The target is a DUF2158 domain-containing protein from Burkholderiales.

Target sequence: MSQSARITGPVVYREGDGPNITIPEGPIEFQESEFDVTLSWSEGDTRGVTAIPLSDFHRYLAARAIQVEGQPS

Starting nanobody, numbered sequentially along the chain: QVQLQESGGGLVQAGGSLRLSCAVSGSTSIPLGVGWYRQAPGKQREFVASIDSDGFTDYRDSVKGRFTISRDNAKNTVYLQMNSLKPEDTAVYYCNALWLSPSSSVLVNSYWGQGTQVTVSS

Every structure and outcome described here comes from computation rather than measurement.

## Round 1: Leu98Ile/Leu107Pro

Introduce Leu98Ile/Leu107Pro and what you get is a steep decline in predicted binding. In the starting nanobody's CDR3, Leu98 rests against target Ala62 and Arg64, and Leu107 against target Val68 and Gln71. The variant cannot be placed reliably. Proline may distort the loop, but either swap could be responsible.

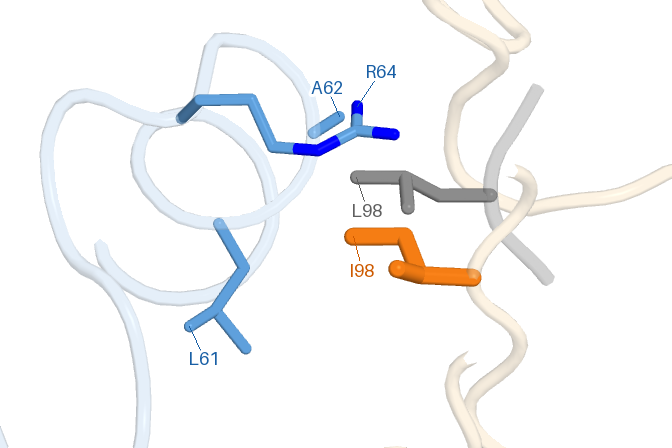
Leu98Ile, with the old side chain gray, the new one orange, and target Leu61, Ala62 and Arg64 blue. Only one of the repeated predictions is pictured each time, with dashes for its possible hydrogen bonds; the text follows the consensus of the predictions, so the two can differ.

## Round 2: Leu107Tyr/Ser110Thr

For the Leu107Tyr/Ser110Thr variant, predicted binding stays about the same. Tyr107 keeps leucine's partners, reaches target Pro72 and hydrogen-bonds to target Gln3. Binder position 110 only grazes the target with either side chain. The added contacts bring no evident benefit, and the starting design remains the current lead.

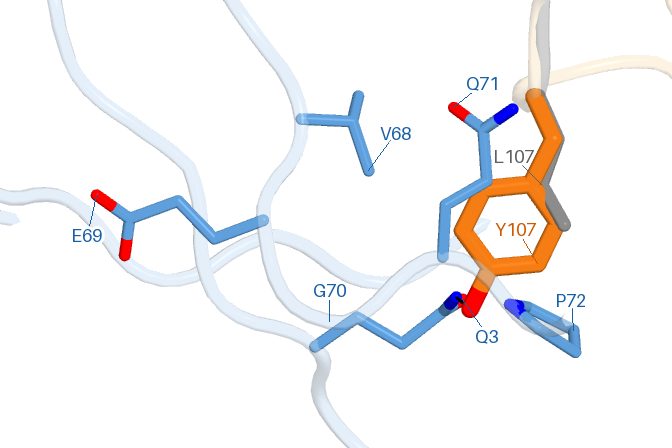
Leu107Tyr beside target Gln3, Val68, Gln71 and Pro72.

## Round 3: Phe56Glu/Ser105Asn

If Phe56Glu/Ser105Asn is tested, it should come out far behind the current lead. Phe56 in CDR2 lies against target Arg59, while Ser105 in CDR3 hydrogen-bonds to target Glu32 and has a backbone hydrogen bond with target His58. No dependable binding mode emerges for the variant. Loss of the aromatic face is a plausible cause, though not isolated.

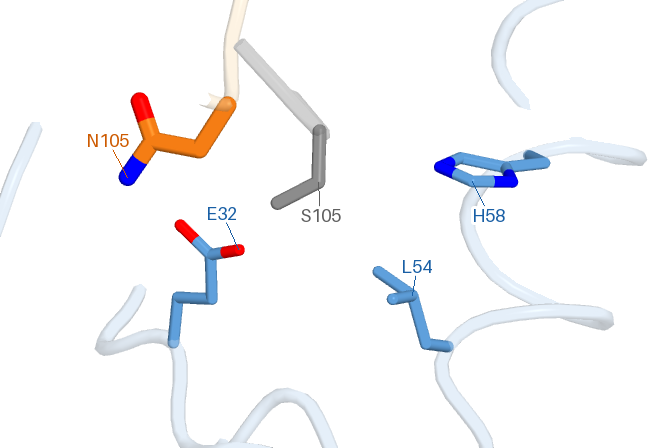
Ser105Asn, laid onto the earlier design's pose, near target Glu32, Leu54 and His58.

## Round 4: Asp58Trp/Leu98Gln

After Asp58Trp/Leu98Gln, the computed affinity is about the same. Binder Asp58 has no steady partner, whereas tryptophan covers Arg59, Ala62 and Ala63 of the target helix. Binder Gln98 trades contact with target Ala62 for a hydrogen bond to target Arg64, which also engages binder Gly33, Tyr37 and Phe47. Binder Leu107 loses target Val68, so gains and losses may cancel. Neither swap is kept.

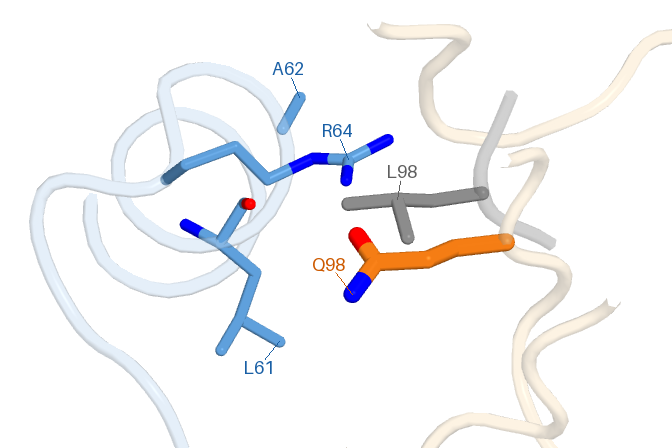
Leu98Gln beside target Leu61, Ala62 and Arg64.

## Round 5: Leu100Lys/Val106Trp

Leu100Lys/Val106Trp seems to diminish predicted affinity severely. In CDR3, Leu100 leans on target His58, and Val106 fits against target Phe30, Glu32 and Phe57. The variant's placement is uncertain. A new charge and a bulky ring may both be hard to accommodate in this largely nonpolar packing.

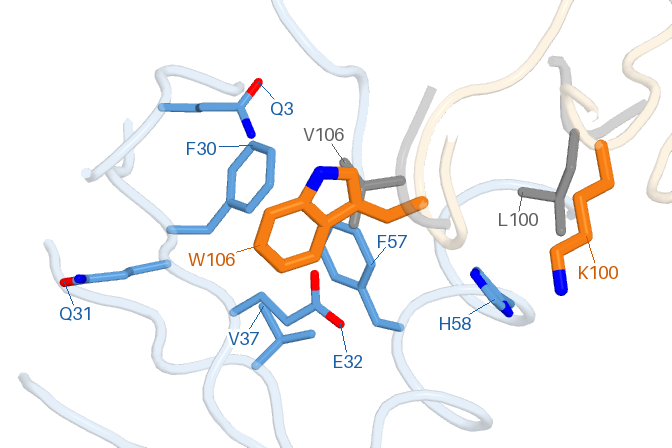
Val106Trp and Leu100Lys near target Phe30, Glu32, Phe57 and His58.

## Round 6: Leu32Ile/Asp52Gln

The Leu32Ile/Asp52Gln form of the binder is predicted to grip the target less tightly. Leu32 in CDR1 contacts target His58, and Asp52 in CDR2 forms a salt bridge with target Arg59. Both replacements settle against target Ala62 instead, and the binder shifts, making their separate effects hard to read.

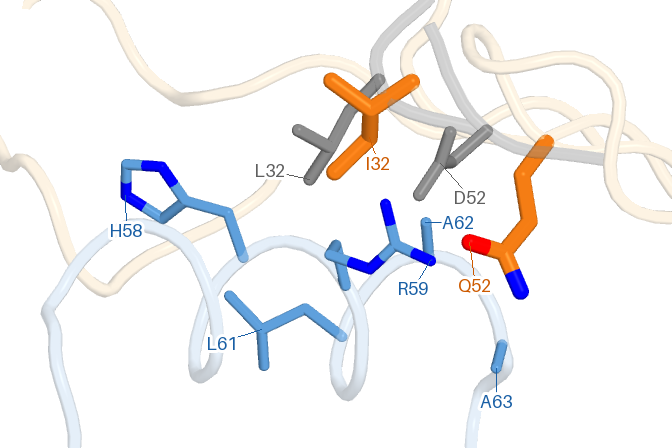
Leu32Ile and Asp52Gln near target His58, Arg59 and Ala62.

## Round 7: Asp52Asn/Leu107Gln

Introduce Asp52Asn/Leu107Gln and modelled binding declines. Neutral Asn52 only brushes target Arg59, and binder Asp54 loses its salt bridge to that arginine too. Polar Gln107 keeps target Gln71 but not Val68. Lost charge pairing and reduced packing may both contribute.

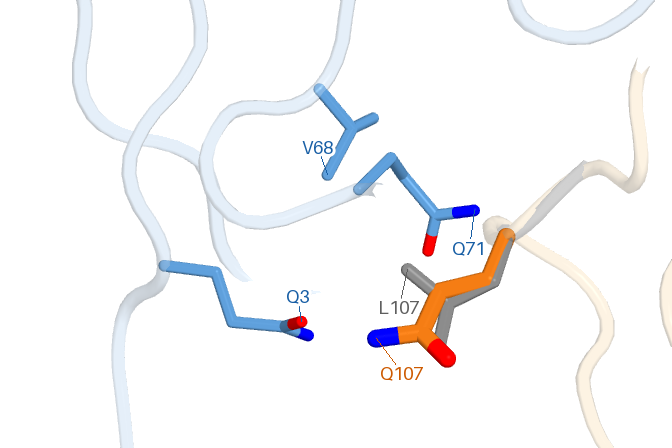
Leu107Gln beside target Gln3, Val68 and Gln71.

## Round 8: Leu107Ala/Ser110Thr

For the Leu107Ala/Ser110Thr variant, binding is expected to deteriorate. Its position on the target is unresolved, but alanine is probably too short to replace leucine against target Val68 and Gln71. The same Ser110Thr swap is tolerated alongside tyrosine in round 2, which suggests that binder position 107 needs bulk.

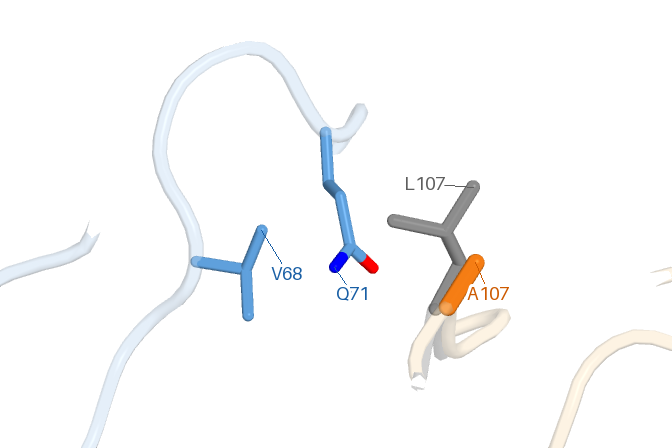
Leu107Ala beside target Val68 and Gln71.

## Round 9: Asp52Gly/Ser103Gly

If Asp52Gly/Ser103Gly is tested, it should come out ahead of the current lead, still the starting design. Gly52 gives up the salt bridge to target Arg59, and binder position 103 has no steady contact before or after. Binder Ser105 gains target Leu54, while binder Leu107 loses target Val68.

These contacts do not readily explain the gain, though the bridge from position 52 is evidently dispensable here. Unlike in round 7, binder Asp54 keeps its own. Both glycines are carried forward.

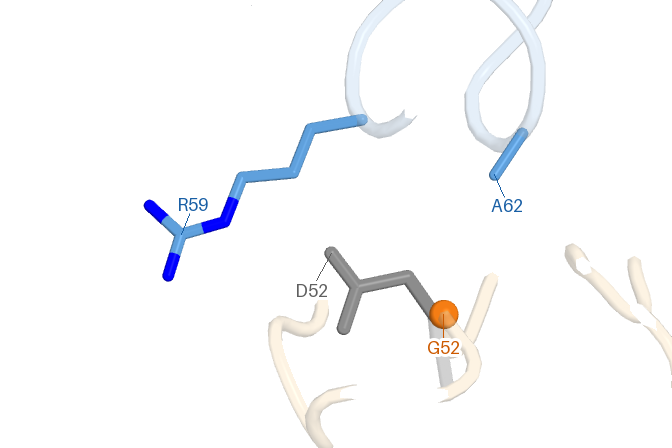
Asp52Gly near target Arg59 and Ala62.

## Round 10: Phe56Leu/Leu100Gly

After Phe56Leu/Leu100Gly, the predicted affinity is much lower. The swaps remove the ring lying on target Arg59 and the entire side chain lying on target His58, and no convincing complex results. Both contacts are with the target helix, so the binder may depend on covering it.

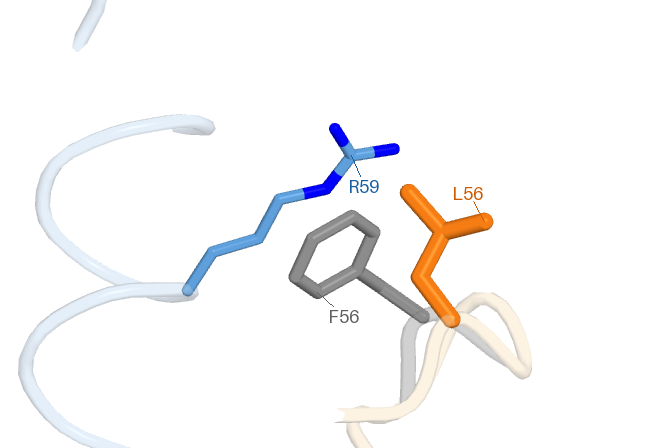
Phe56Leu, laid onto the earlier design's pose, beside target Arg59.

## Round 11: Asp58Met/Leu107Tyr

Asp58Met/Leu107Tyr seems to enhance computed affinity. Where binder Asp58 hardly reaches target Ala63, methionine fits against it and target Pro10, a nonpolar surface suited to an uncharged chain. Tyr107 extends leucine's contact with target Gln71 to Val68 and Gly70, and hydrogen-bonds to target Gln3.

Binder Ser50 also gains target Ala63, although some contacts lapse, including the hydrogen bond from binder Asn96 to target Arg64. Tyrosine brings no net gain in round 2, so methionine or the altered background may matter. This variant becomes the current lead.

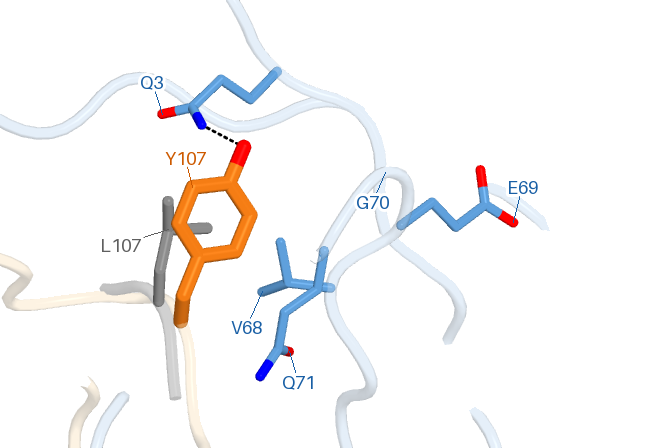
Leu107Tyr among target Gln3, Val68, Gly70 and Gln71.

## Round 12: Leu100Gly/Val106Trp

The Leu100Gly/Val106Trp form is expected to hold the target far less tightly. Glycine cannot replace Leu100 against target His58, and tryptophan probably crowds the place of Val106 at target Phe30 and Phe57, though the modelled complex is too uncertain to confirm this. Each swap has already appeared in a large predicted loss, but never alone.

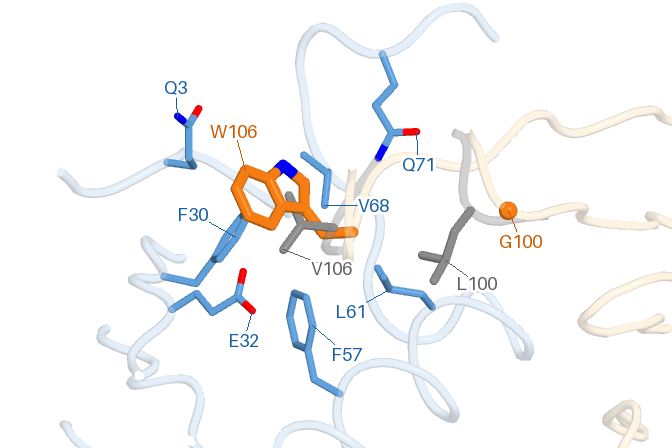
Val106Trp and Leu100Gly near target Phe30, Glu32, Phe57 and Leu61.

## Round 13: Gly52Pro/Asp54Thr

Introduce Gly52Pro/Asp54Thr and the result is a sharp fall in predicted binding. Pro52 presses on target Ala62, but Thr54 cannot sustain the salt bridge to target Arg59, and binder Phe56 leaves that arginine as well. Other contacts rearrange around target Ala62 to Arg64. Releasing Arg59 is a likely cause, perhaps compounded by proline's rigidity.

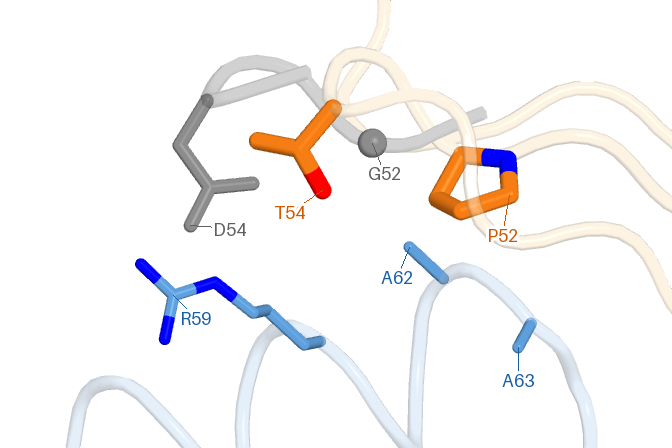
Gly52Pro and Asp54Thr near target Arg59, Ala62 and Ala63.

## Round 14: Leu32Gln/Asn109Asp

For the Leu32Gln/Asn109Asp variant, modelled binding deteriorates greatly. Gln32 only skims target His58, where leucine sits closely, and binder Leu98 loses target Arg64, although binder Val108 gains target Leu61. Binder position 109 stays at the edge of target Gln71. Poorer helix packing may explain the loss, but the new negative charge could also contribute.

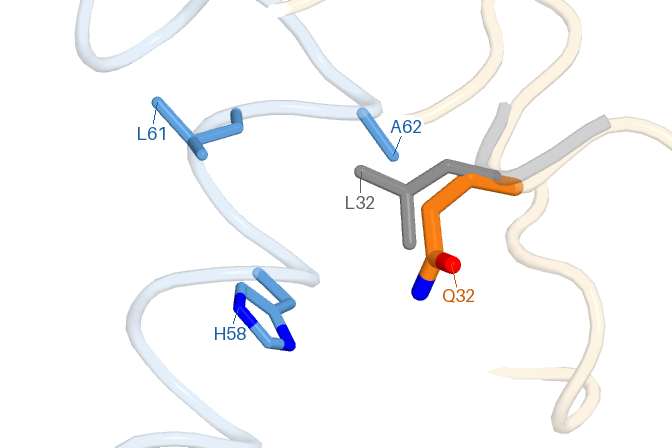
Leu32Gln beside target His58, Leu61 and Ala62.

## Round 15: Ser101Val/Ser105Asn

If Ser101Val/Ser105Asn is tested, it should finish ahead of the current lead. Asn105 preserves the hydrogen bonds with target Glu32 and His58 and adds packing against target Leu54, while binder Leu32 regains target Leu61. Val101, like serine, scarcely meets target Gln71.

The contacts point to the longer asparagine without proving it responsible, and its acceptance here casts more suspicion on Phe56Glu in round 3. Both swaps join the current lead.

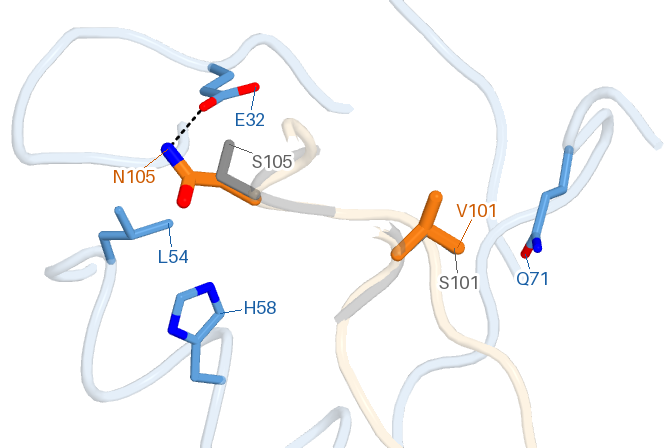
Ser105Asn and Ser101Val with target Glu32, Leu54, His58 and Gln71.

## Round 16: Gly33Ser/Ser110Gly

After Gly33Ser/Ser110Gly, the expected affinity is far lower. Ser33 in CDR1 makes closer contact with target Ala62, yet binder Leu32 and Leu98 lose target Leu61, and binder Ser50 loses target Ala63. Even a small side chain may wedge the surfaces apart here. Gly110 gives up only a faint contact with target Arg64, but could loosen CDR3.

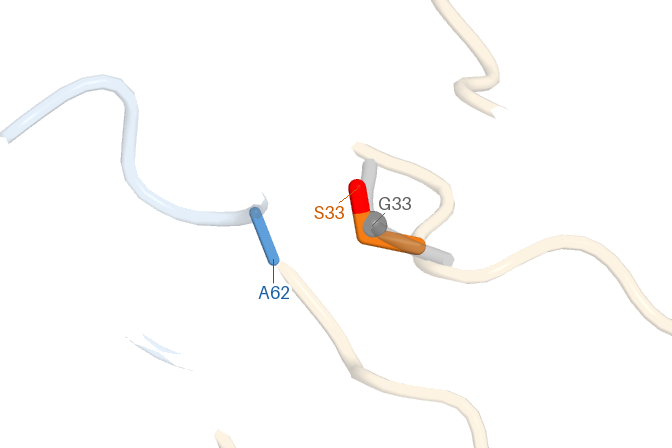
Gly33Ser beside target Ala62.

## Round 17: Val101Met/Tyr107Leu

Val101Met/Tyr107Leu seems to diminish predicted affinity. Leu107 retains target Val68 and Gln71 but forfeits target Pro72 and the hydrogen bond to target Gln3. Binder Asn109 also loses its hydrogen bond to target Gln71. Since Met101 remains peripheral, removal of tyrosine is the likelier cause. Neither swap is kept.

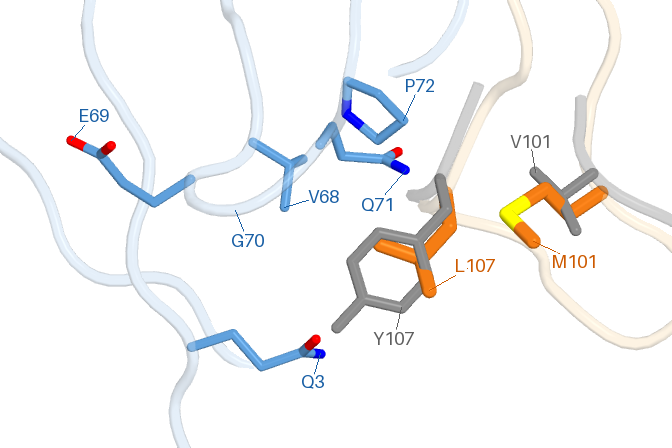
Tyr107Leu and Val101Met near target Gln3, Val68, Gln71 and Pro72.

## The resulting design

The best design is that of round 15, carrying Asp52Gly/Asp58Met/Ser101Val/Ser103Gly/Ser105Asn/Leu107Tyr. Its interface is modelled with confidence, and it is predicted to bind far better than the start.

Final sequence: QVQLQESGGGLVQAGGSLRLSCAVSGSTSIPLGVGWYRQAPGKQREFVASIGSDGFTMYRDSVKGRFTISRDNAKNTVYLQMNSLKPEDTAVYYCNALWLVPGSNVYVNSYWGQGTQVTVSS

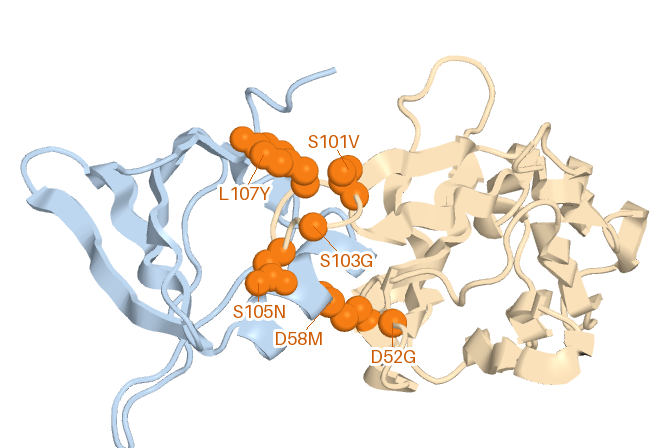
The whole final complex, with the target pale blue, the binder pale orange and side chains that differ from the start as orange spheres.

## What the target asks of a binder

The predictions favor nonpolar cover along the target helix. Binder Leu32 and Leu100 lie on target His58, binder Leu98 spans target Leu61, Ala62 and the adjoining Arg64, and binder Met58 meets target Ala63. Target Arg59 is best served by an acid at binder position 54 and an aromatic ring at 56, while 52 can be glycine.

In CDR3, they favor a hydrogen-bonding asparagine at 105 for target Glu32, a compact valine at 106 for target Phe30 and Phe57, and tyrosine at 107 to reach target Gln3 while covering Val68, Gln71 and Pro72. Binder Val108, through a backbone hydrogen bond, and Asn109 also hold target Gln71.

Because the swaps come in pairs, the warnings are inferences. On the binder, the predictions argue against stripping or charging Leu100, enlarging Val106, shrinking position 107, replacing Leu32, Asp54 or Phe56, adding a side chain at Gly33, and placing proline at 52 or 107.